# Mutating a minibinder against a Rhizobiaceae lysozyme inhibitor

The starting design was a helical minibinder of 79 residues, modelled against the strands and loops of the membrane-bound lysozyme-inhibitor of c-type lysozyme from Rhizobiaceae.

Target sequence: MSRTKNGMPALAGAVFLMSLTPAFAEDKTGVIYRCDDGKGVTASFLTASNEVLLTTDGQSFRLPQGLSGSGARYTDGSVLFWIKGNDAQLEAPGRSTSCHVQ

Starting binder: SMEELVDEIIRRVAKFRADPGLKKFADKILRKLRRLKRRGDDSPEVRQHLREIISFLKNGKNPEAVLEQVNQKVDYLLQ

The two are predicted to dock like this:
Amino acid sequence: MSRTKNGMPALAGAVFLMSLTPAFAEDKTGVIYRCDDGKGVTASFLTASNEVLLTTDGQSFRLPQGLSGSGARYTDGSVLFWIKGNDAQLEAPGRSTSCHVQ
Amino acid sequence: SMEELVDEIIRRVAKFRADPGLKKFADKILRKLRRLKRRGDDSPEVRQHLREIISFLKNGKNPEAVLEQVNQKVDYLLQ
Repeated sequence: MSRTKNGMPALAGAVFLMSLTPAFAEDKTGVIYRCDDGKGVTASFLTASNEVLLTTDGQSFRLPQGLSGSGARYTDGSVLFWIKGNDAQLEAPGRSTSCHVQ
Repeated sequence: SMEELVDEIIRRVAKFRADPGLKKFADKILRKLRRLKRRGDDSPEVRQHLREIISFLKNGKNPEAVLEQVNQKVDYLLQ
């Protein structure tokens, strides 16, 4: 009548818990930009690691800080986000647009 | 002079310390600004960069984006 336990929780549960690291839920408030191509960009500046996390067009990019004498520049060699004043330039494969802080 | 411009930047950045979310970053930038002031580089090129920083601080709409730009330019000047 009674069913004895079957091992099911250990592997799946442990892996799932490790997959829920807070790193992906760290900060929900970012700087919002409206871009001329009709898409938005949310920029979360990670000041401890000198990076920016961009969320735009259903994609996310983590871009290291570059050194710049003008504004604030972030790039991984393929995507560029460059803030100057209240404006920014976003360059990515197939996408080149100016953006404006909200 | 370079010192006057840096002092103005220090005064403006210090105001961001009132926001708990920005205080640590503002304090980091203030330490760098004091280092820059001690270097004493009063060239026209440095003064122009410092005026640009003041422009960001005066005209920027988003505090976090402003401080990021200030931080990167101060780093550029300190290298």

Binder helix 4 supplied most of the interface. Its E64 and E68 lay against target F45, its Q69 reached target I83 and G85, and its Q72, K73 and Y76 followed the target stretch from Q65 to R73. Nearby, binder N59 and K61 made backbone hydrogen bonds to target N86. All structures and binding outcomes described here come from computation, and none was measured.

## E to M at position 64

Replacing E with M at position 64 strengthened the modelled interaction. Both side chains, on helix 4, rested against target V31 and F45, but methionine probably suited these nonpolar strand residues better than a charged carboxylate did. Elsewhere, binder K28 gained a hydrogen bond to the backbone of target T47, while binder Q69 lost its packing against target K84. This mutant became the current lead.

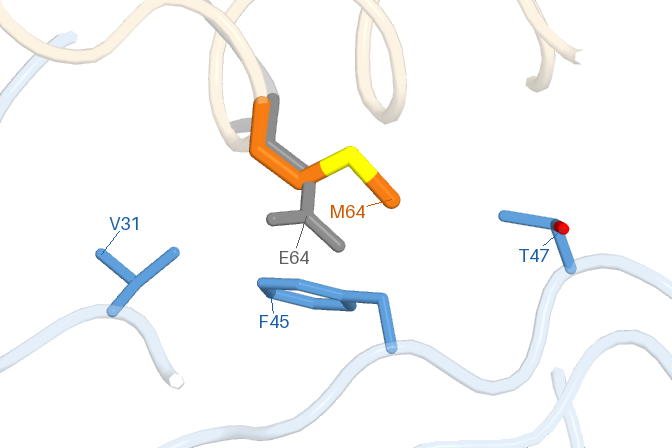
E to M at position 64 near target V31, F45 and T47, with the old side chain gray, the new one orange and target residues blue. The close-ups each come from a single predicted structure, whose polar contacts are dashed; a bond that most other predictions lack is treated as absent in the text.

## K to Q at position 28 and Q to L at position 69

Together, K to Q at position 28 and Q to L at position 69 were predicted to be strongly deleterious. In the current lead, these residues donated hydrogen bonds to the target backbone at T47 and G85, respectively. The mutant could not be placed reliably, so its contacts were unknown. Leucine cannot make a side-chain hydrogen bond, which may have contributed.

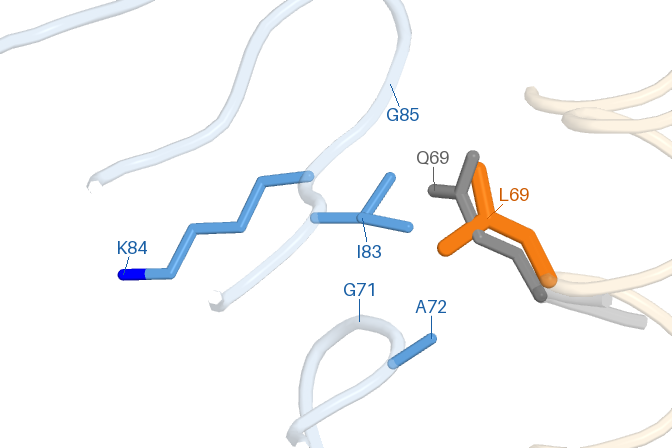
Q to L at position 69, with target G71, I83 and G85.

## F to L at position 25 and K to R at position 73

The mutant carrying F to L at position 25 and K to R at position 73 ranked lower than the current lead. On helix 2, the phenylalanine had leaned on target T47, which the smaller leucine scarcely reached. The arginine preserved lysine's hydrogen bond to the backbone of target G69 and added packing there. The lost ring was a plausible cause, although neither mutation was tried alone.

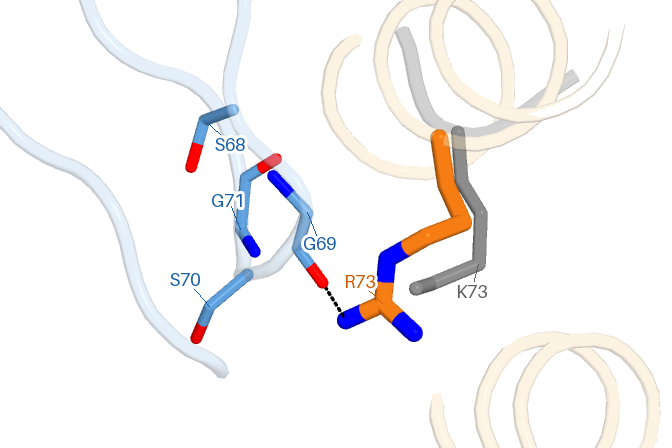
K to R at position 73 beside the target loop from S68 to G71.

## Y to Q at position 76

Predicted binding was greatly reduced by Y to Q at position 76. The tyrosine, late in helix 4, had covered target S68 and G69, and with glutamine no dependable arrangement of the complex emerged. Small loop residues leave their backbone accessible, and a broad ring probably lay against it better than a flexible amide could.

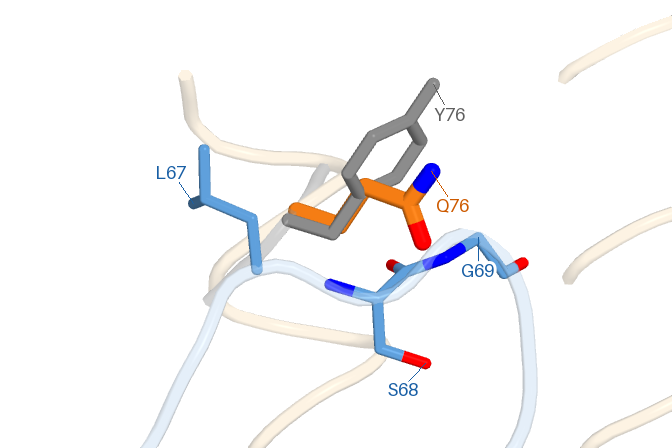
Y to Q at position 76, with target L67, S68 and G69.

## N to G at position 62

With N to G at position 62, the modelled interaction became much weaker. The asparagine, in the loop before helix 4, had touched target V31 and V101, whereas glycine only grazed them. Binder A65 gained contact with target V31 and F45, but binder M64 lost target V31 and binder K28 lost its hydrogen bond. Removing the side chain may have both cost packing and loosened the loop.

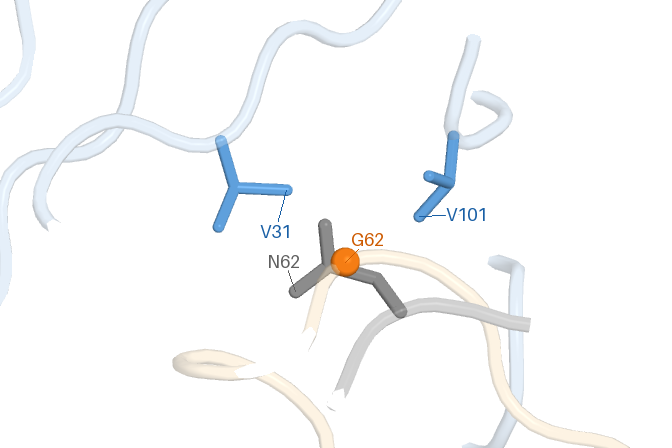
N to G at position 62 near target V31 and V101.

## M to I at position 64 and Q to Y at position 72

Combining M to I at position 64 with Q to Y at position 72 left predicted binding essentially unchanged. Isoleucine kept target V31 but exchanged target F45 for T29. Tyrosine retained glutamine's hydrogen bond to the backbone of target R73 and added others at target G66 and S68. Gains and losses may have cancelled, and the current lead was kept.

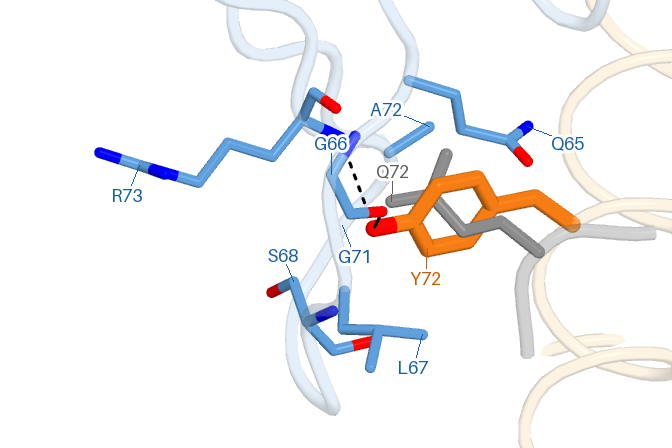
Q to Y at position 72, with target Q65, G66, S68 and R73.

## H to Y at position 49 and K to Y at position 61

H to Y at position 49 and K to Y at position 61 were together expected to hurt considerably. On helix 3, Y49 formed a hydrogen bond to the backbone of target G69, which histidine had hardly contacted, while binder K73 lost its own bond there. In the binder loop, Y61 lay against target G85 and N86 but lacked lysine's backbone hydrogen bond to N86 and its contact with target V101. These losses apparently outweighed the gains.

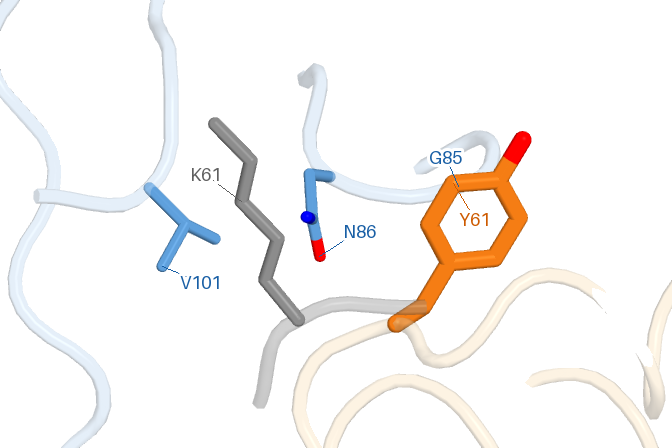
K to Y at position 61 among target G85, N86 and V101.

## Q to H at position 72 and Y to T at position 76

A mutant with Q to H at position 72 and Y to T at position 76 ranked far lower. The original residues had contacted target Q65, A72, R73, S68 and G69, but no trustworthy model showed where their replacements went. The result was consistent with a need for the ring at position 76, though histidine may also have contributed.

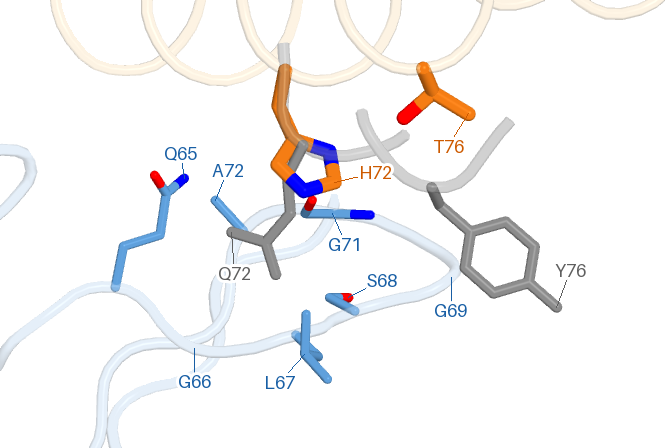
Q to H at position 72 and Y to T at position 76, with target Q65, S68, G69 and A72.

## H to Y at position 49 and Q to I at position 72

Predicted binding fell sharply when H to Y at position 49 accompanied Q to I at position 72. The binder's placement was too uncertain to interpret. Isoleucine could not have reproduced glutamine's hydrogen bond to the backbone of target R73, but binder Y49 had also appeared in an earlier low-ranking mutant, so either mutation could have been responsible.

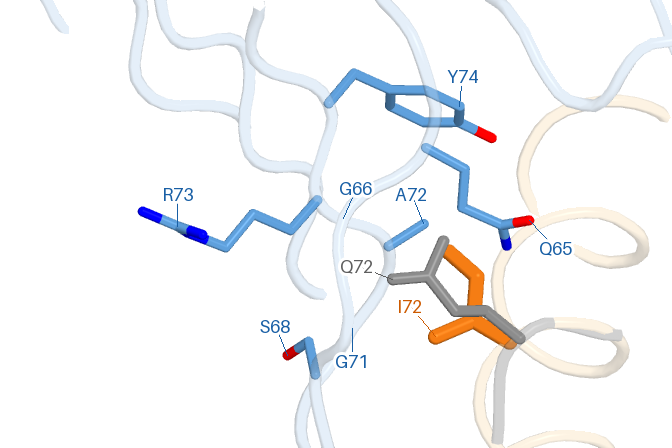
Q to I at position 72, overlaid on the earlier design's pose, with target Q65, A72 and R73.

## N to G at position 62 and Q to L at position 69

Pairing N to G at position 62 with Q to L at position 69 greatly weakened the modelled interaction. The asparagine had contacted target V31 and V101, and the glutamine target G71, I83 and G85. The mutant found no convincing position on the target. Because glycine alone had already been very unfavorable, leucine's share remained unclear.

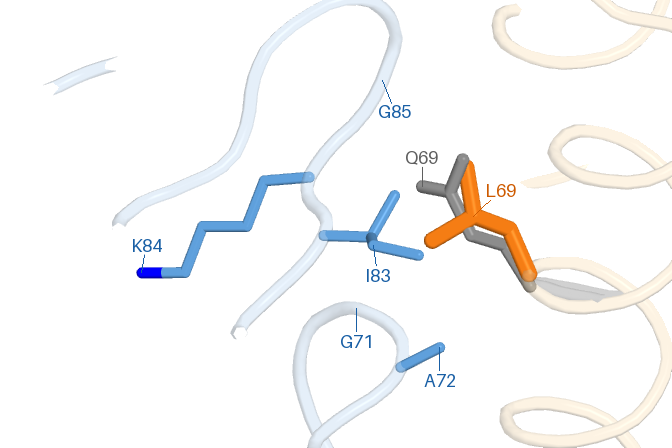
Q to L at position 69 beside target G71, A72 and I83 to G85.

## K to R at position 28 and K to E at position 73

K to R at position 28 together with K to E at position 73 improved predicted binding. Arginine maintained the hydrogen bond to the backbone of target T47. Glutamate settled against target S70 and bonded to the backbone of target G71, replacing lysine's bond to G69. On helix 3, binder H49 and E52 gained hydrogen bonds to target G69 and S70, respectively.

A carboxylate accepts hydrogen bonds where lysine donates them, which may have let the target loop fit more closely against both helices. Both mutations passed into the current lead, their separate effects unresolved.

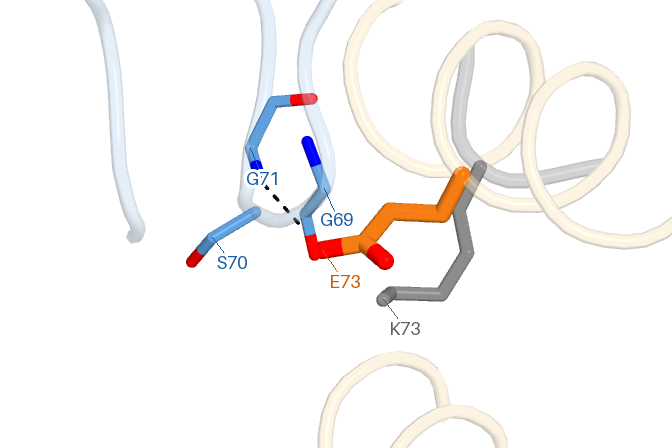
K to E at position 73, with target G69, S70 and G71.

## H to N at position 49 and E to V at position 68

The combination of H to N at position 49 and E to V at position 68 was predicted to be beneficial. Asparagine largely withdrew from target G69, while binder E73 gained packing against target G69 and G71, and binder F56 lost contact with target K84. Valine stayed against target F45 but gave up glutamate's hydrogen bond to target Y74. A nonpolar neighbor for F45 and closer loop packing may have repaid the lost hydrogen bonds. This mutant became the current lead.

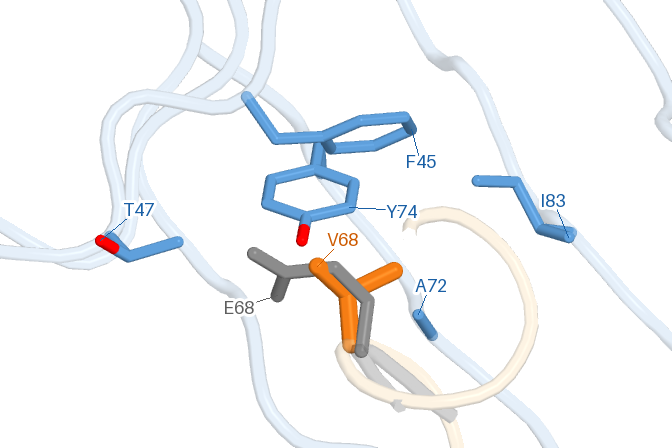
E to V at position 68 near target F45, Y74 and I83.

## E to K at position 73 and Y to F at position 76

The modelled interaction weakened with E to K at position 73 and Y to F at position 76. Phenylalanine still covered target S68 and G69. Lysine returned to bonding with the backbone of target G69 and lost glutamate's packing along the loop, while binder E52 and F56 parted from target S70 and G71, respectively. These changes pointed toward the lysine, without excluding a role for the missing hydroxyl.

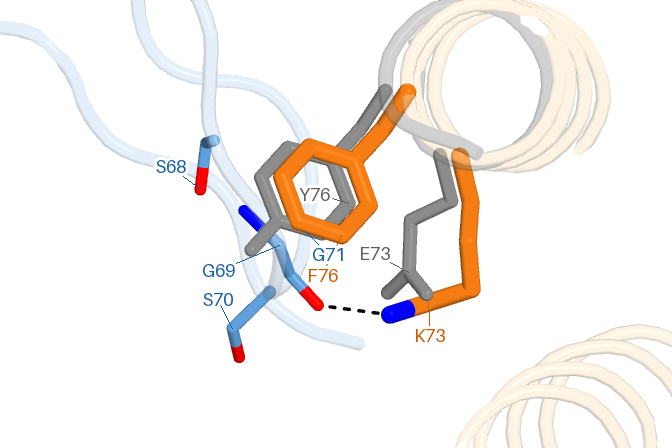
E to K at position 73 and Y to F at position 76 along target S68 to G71.

## R to L at position 28 and Q to S at position 72

R to L at position 28 with Q to S at position 72 was predicted to be neutral. Leucine lost the bond to target T47 and made no lasting contact. Serine still touched target A72 and bonded to the target backbone at G71 instead of R73, perhaps an adequate substitute. Neither mutation was carried forward.

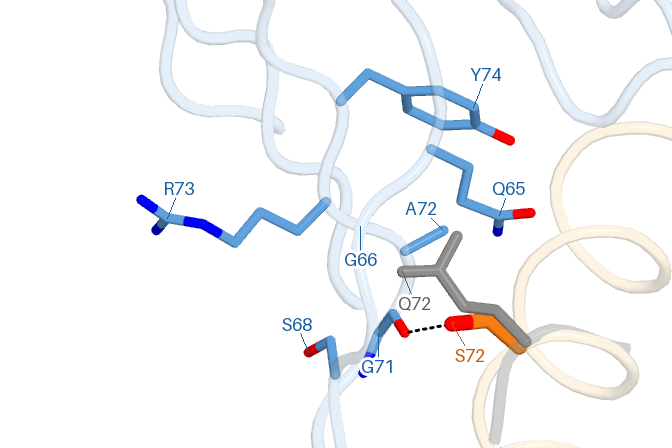
Q to S at position 72, with target G71, A72 and R73.

## Q to D at position 72 and E to M at position 73

After Q to D at position 72 and E to M at position 73, the mutant ranked about level with the current lead, which was retained. Aspartate kept a hydrogen bond to the backbone of target R73. Methionine lost the bond to target G71 but preserved packing from G69 to G71, suggesting that covering this loop mattered more than a negative charge at position 73.

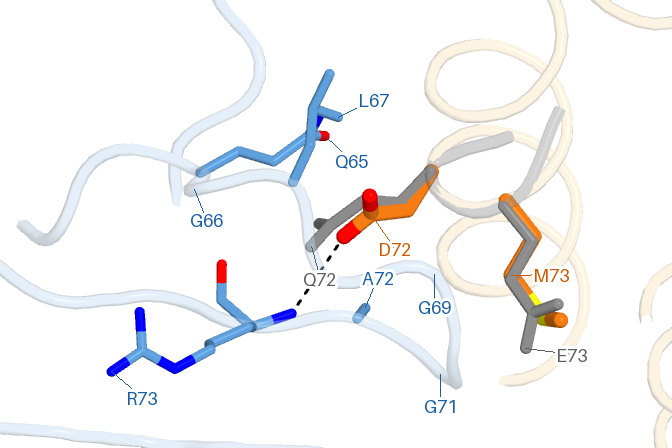
Q to D at position 72 and E to M at position 73 near target Q65, G69, G71 and R73.

## R to V at position 28

On its own, R to V at position 28 was expected neither to help nor to hurt. Valine had no stable contact with the target, so arginine's hydrogen bond to the backbone of target T47 appeared dispensable. The current lead stayed in place.

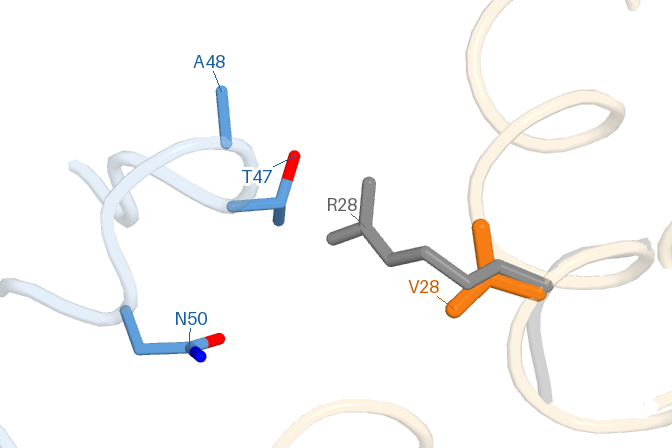
R to V at position 28, with target T47, A48 and N50.

## The final design and what the target favors

The best design carried K to R at position 28, H to N at position 49, E to M at position 64, E to V at position 68 and K to E at position 73. It ranked far higher than the start, and its interface was predicted with confidence.

Final binder: SMEELVDEIIRRVAKFRADPGLKKFADRILRKLRRLKRRGDDSPEVRQNLREIISFLKNGKNPMAVLVQVNQEVDYLLQ

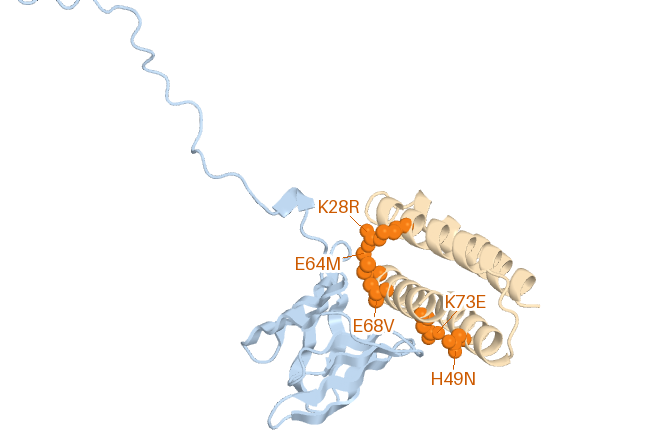
The final complex, with the target pale blue, the binder pale orange and side chains that differ from the start as orange spheres.

The predictions favor a binder whose helix 4 serves two kinds of surface. Against the target strands around F45, they favor nonpolar side chains at binder position 64 and probably 68. Along the target loop from S68 to G71, they favor an aromatic ring at binder position 76 and a side chain at 73 that covers the loop, such as glutamate or methionine. Binder position 72 accepted glutamine, tyrosine, serine and aspartate, all of which bonded to the target backbone, while position 28 tolerated losing its contact.

The predictions also favor preserving binder N62 and, on evidence from paired mutations only, F25, K61 and Q69. The clearest things to avoid are glycine at position 62 and loss of the ring at 76. Tyrosine at 49, leucine at 69, and histidine or isoleucine at 72 remain suspect, although none was tried alone.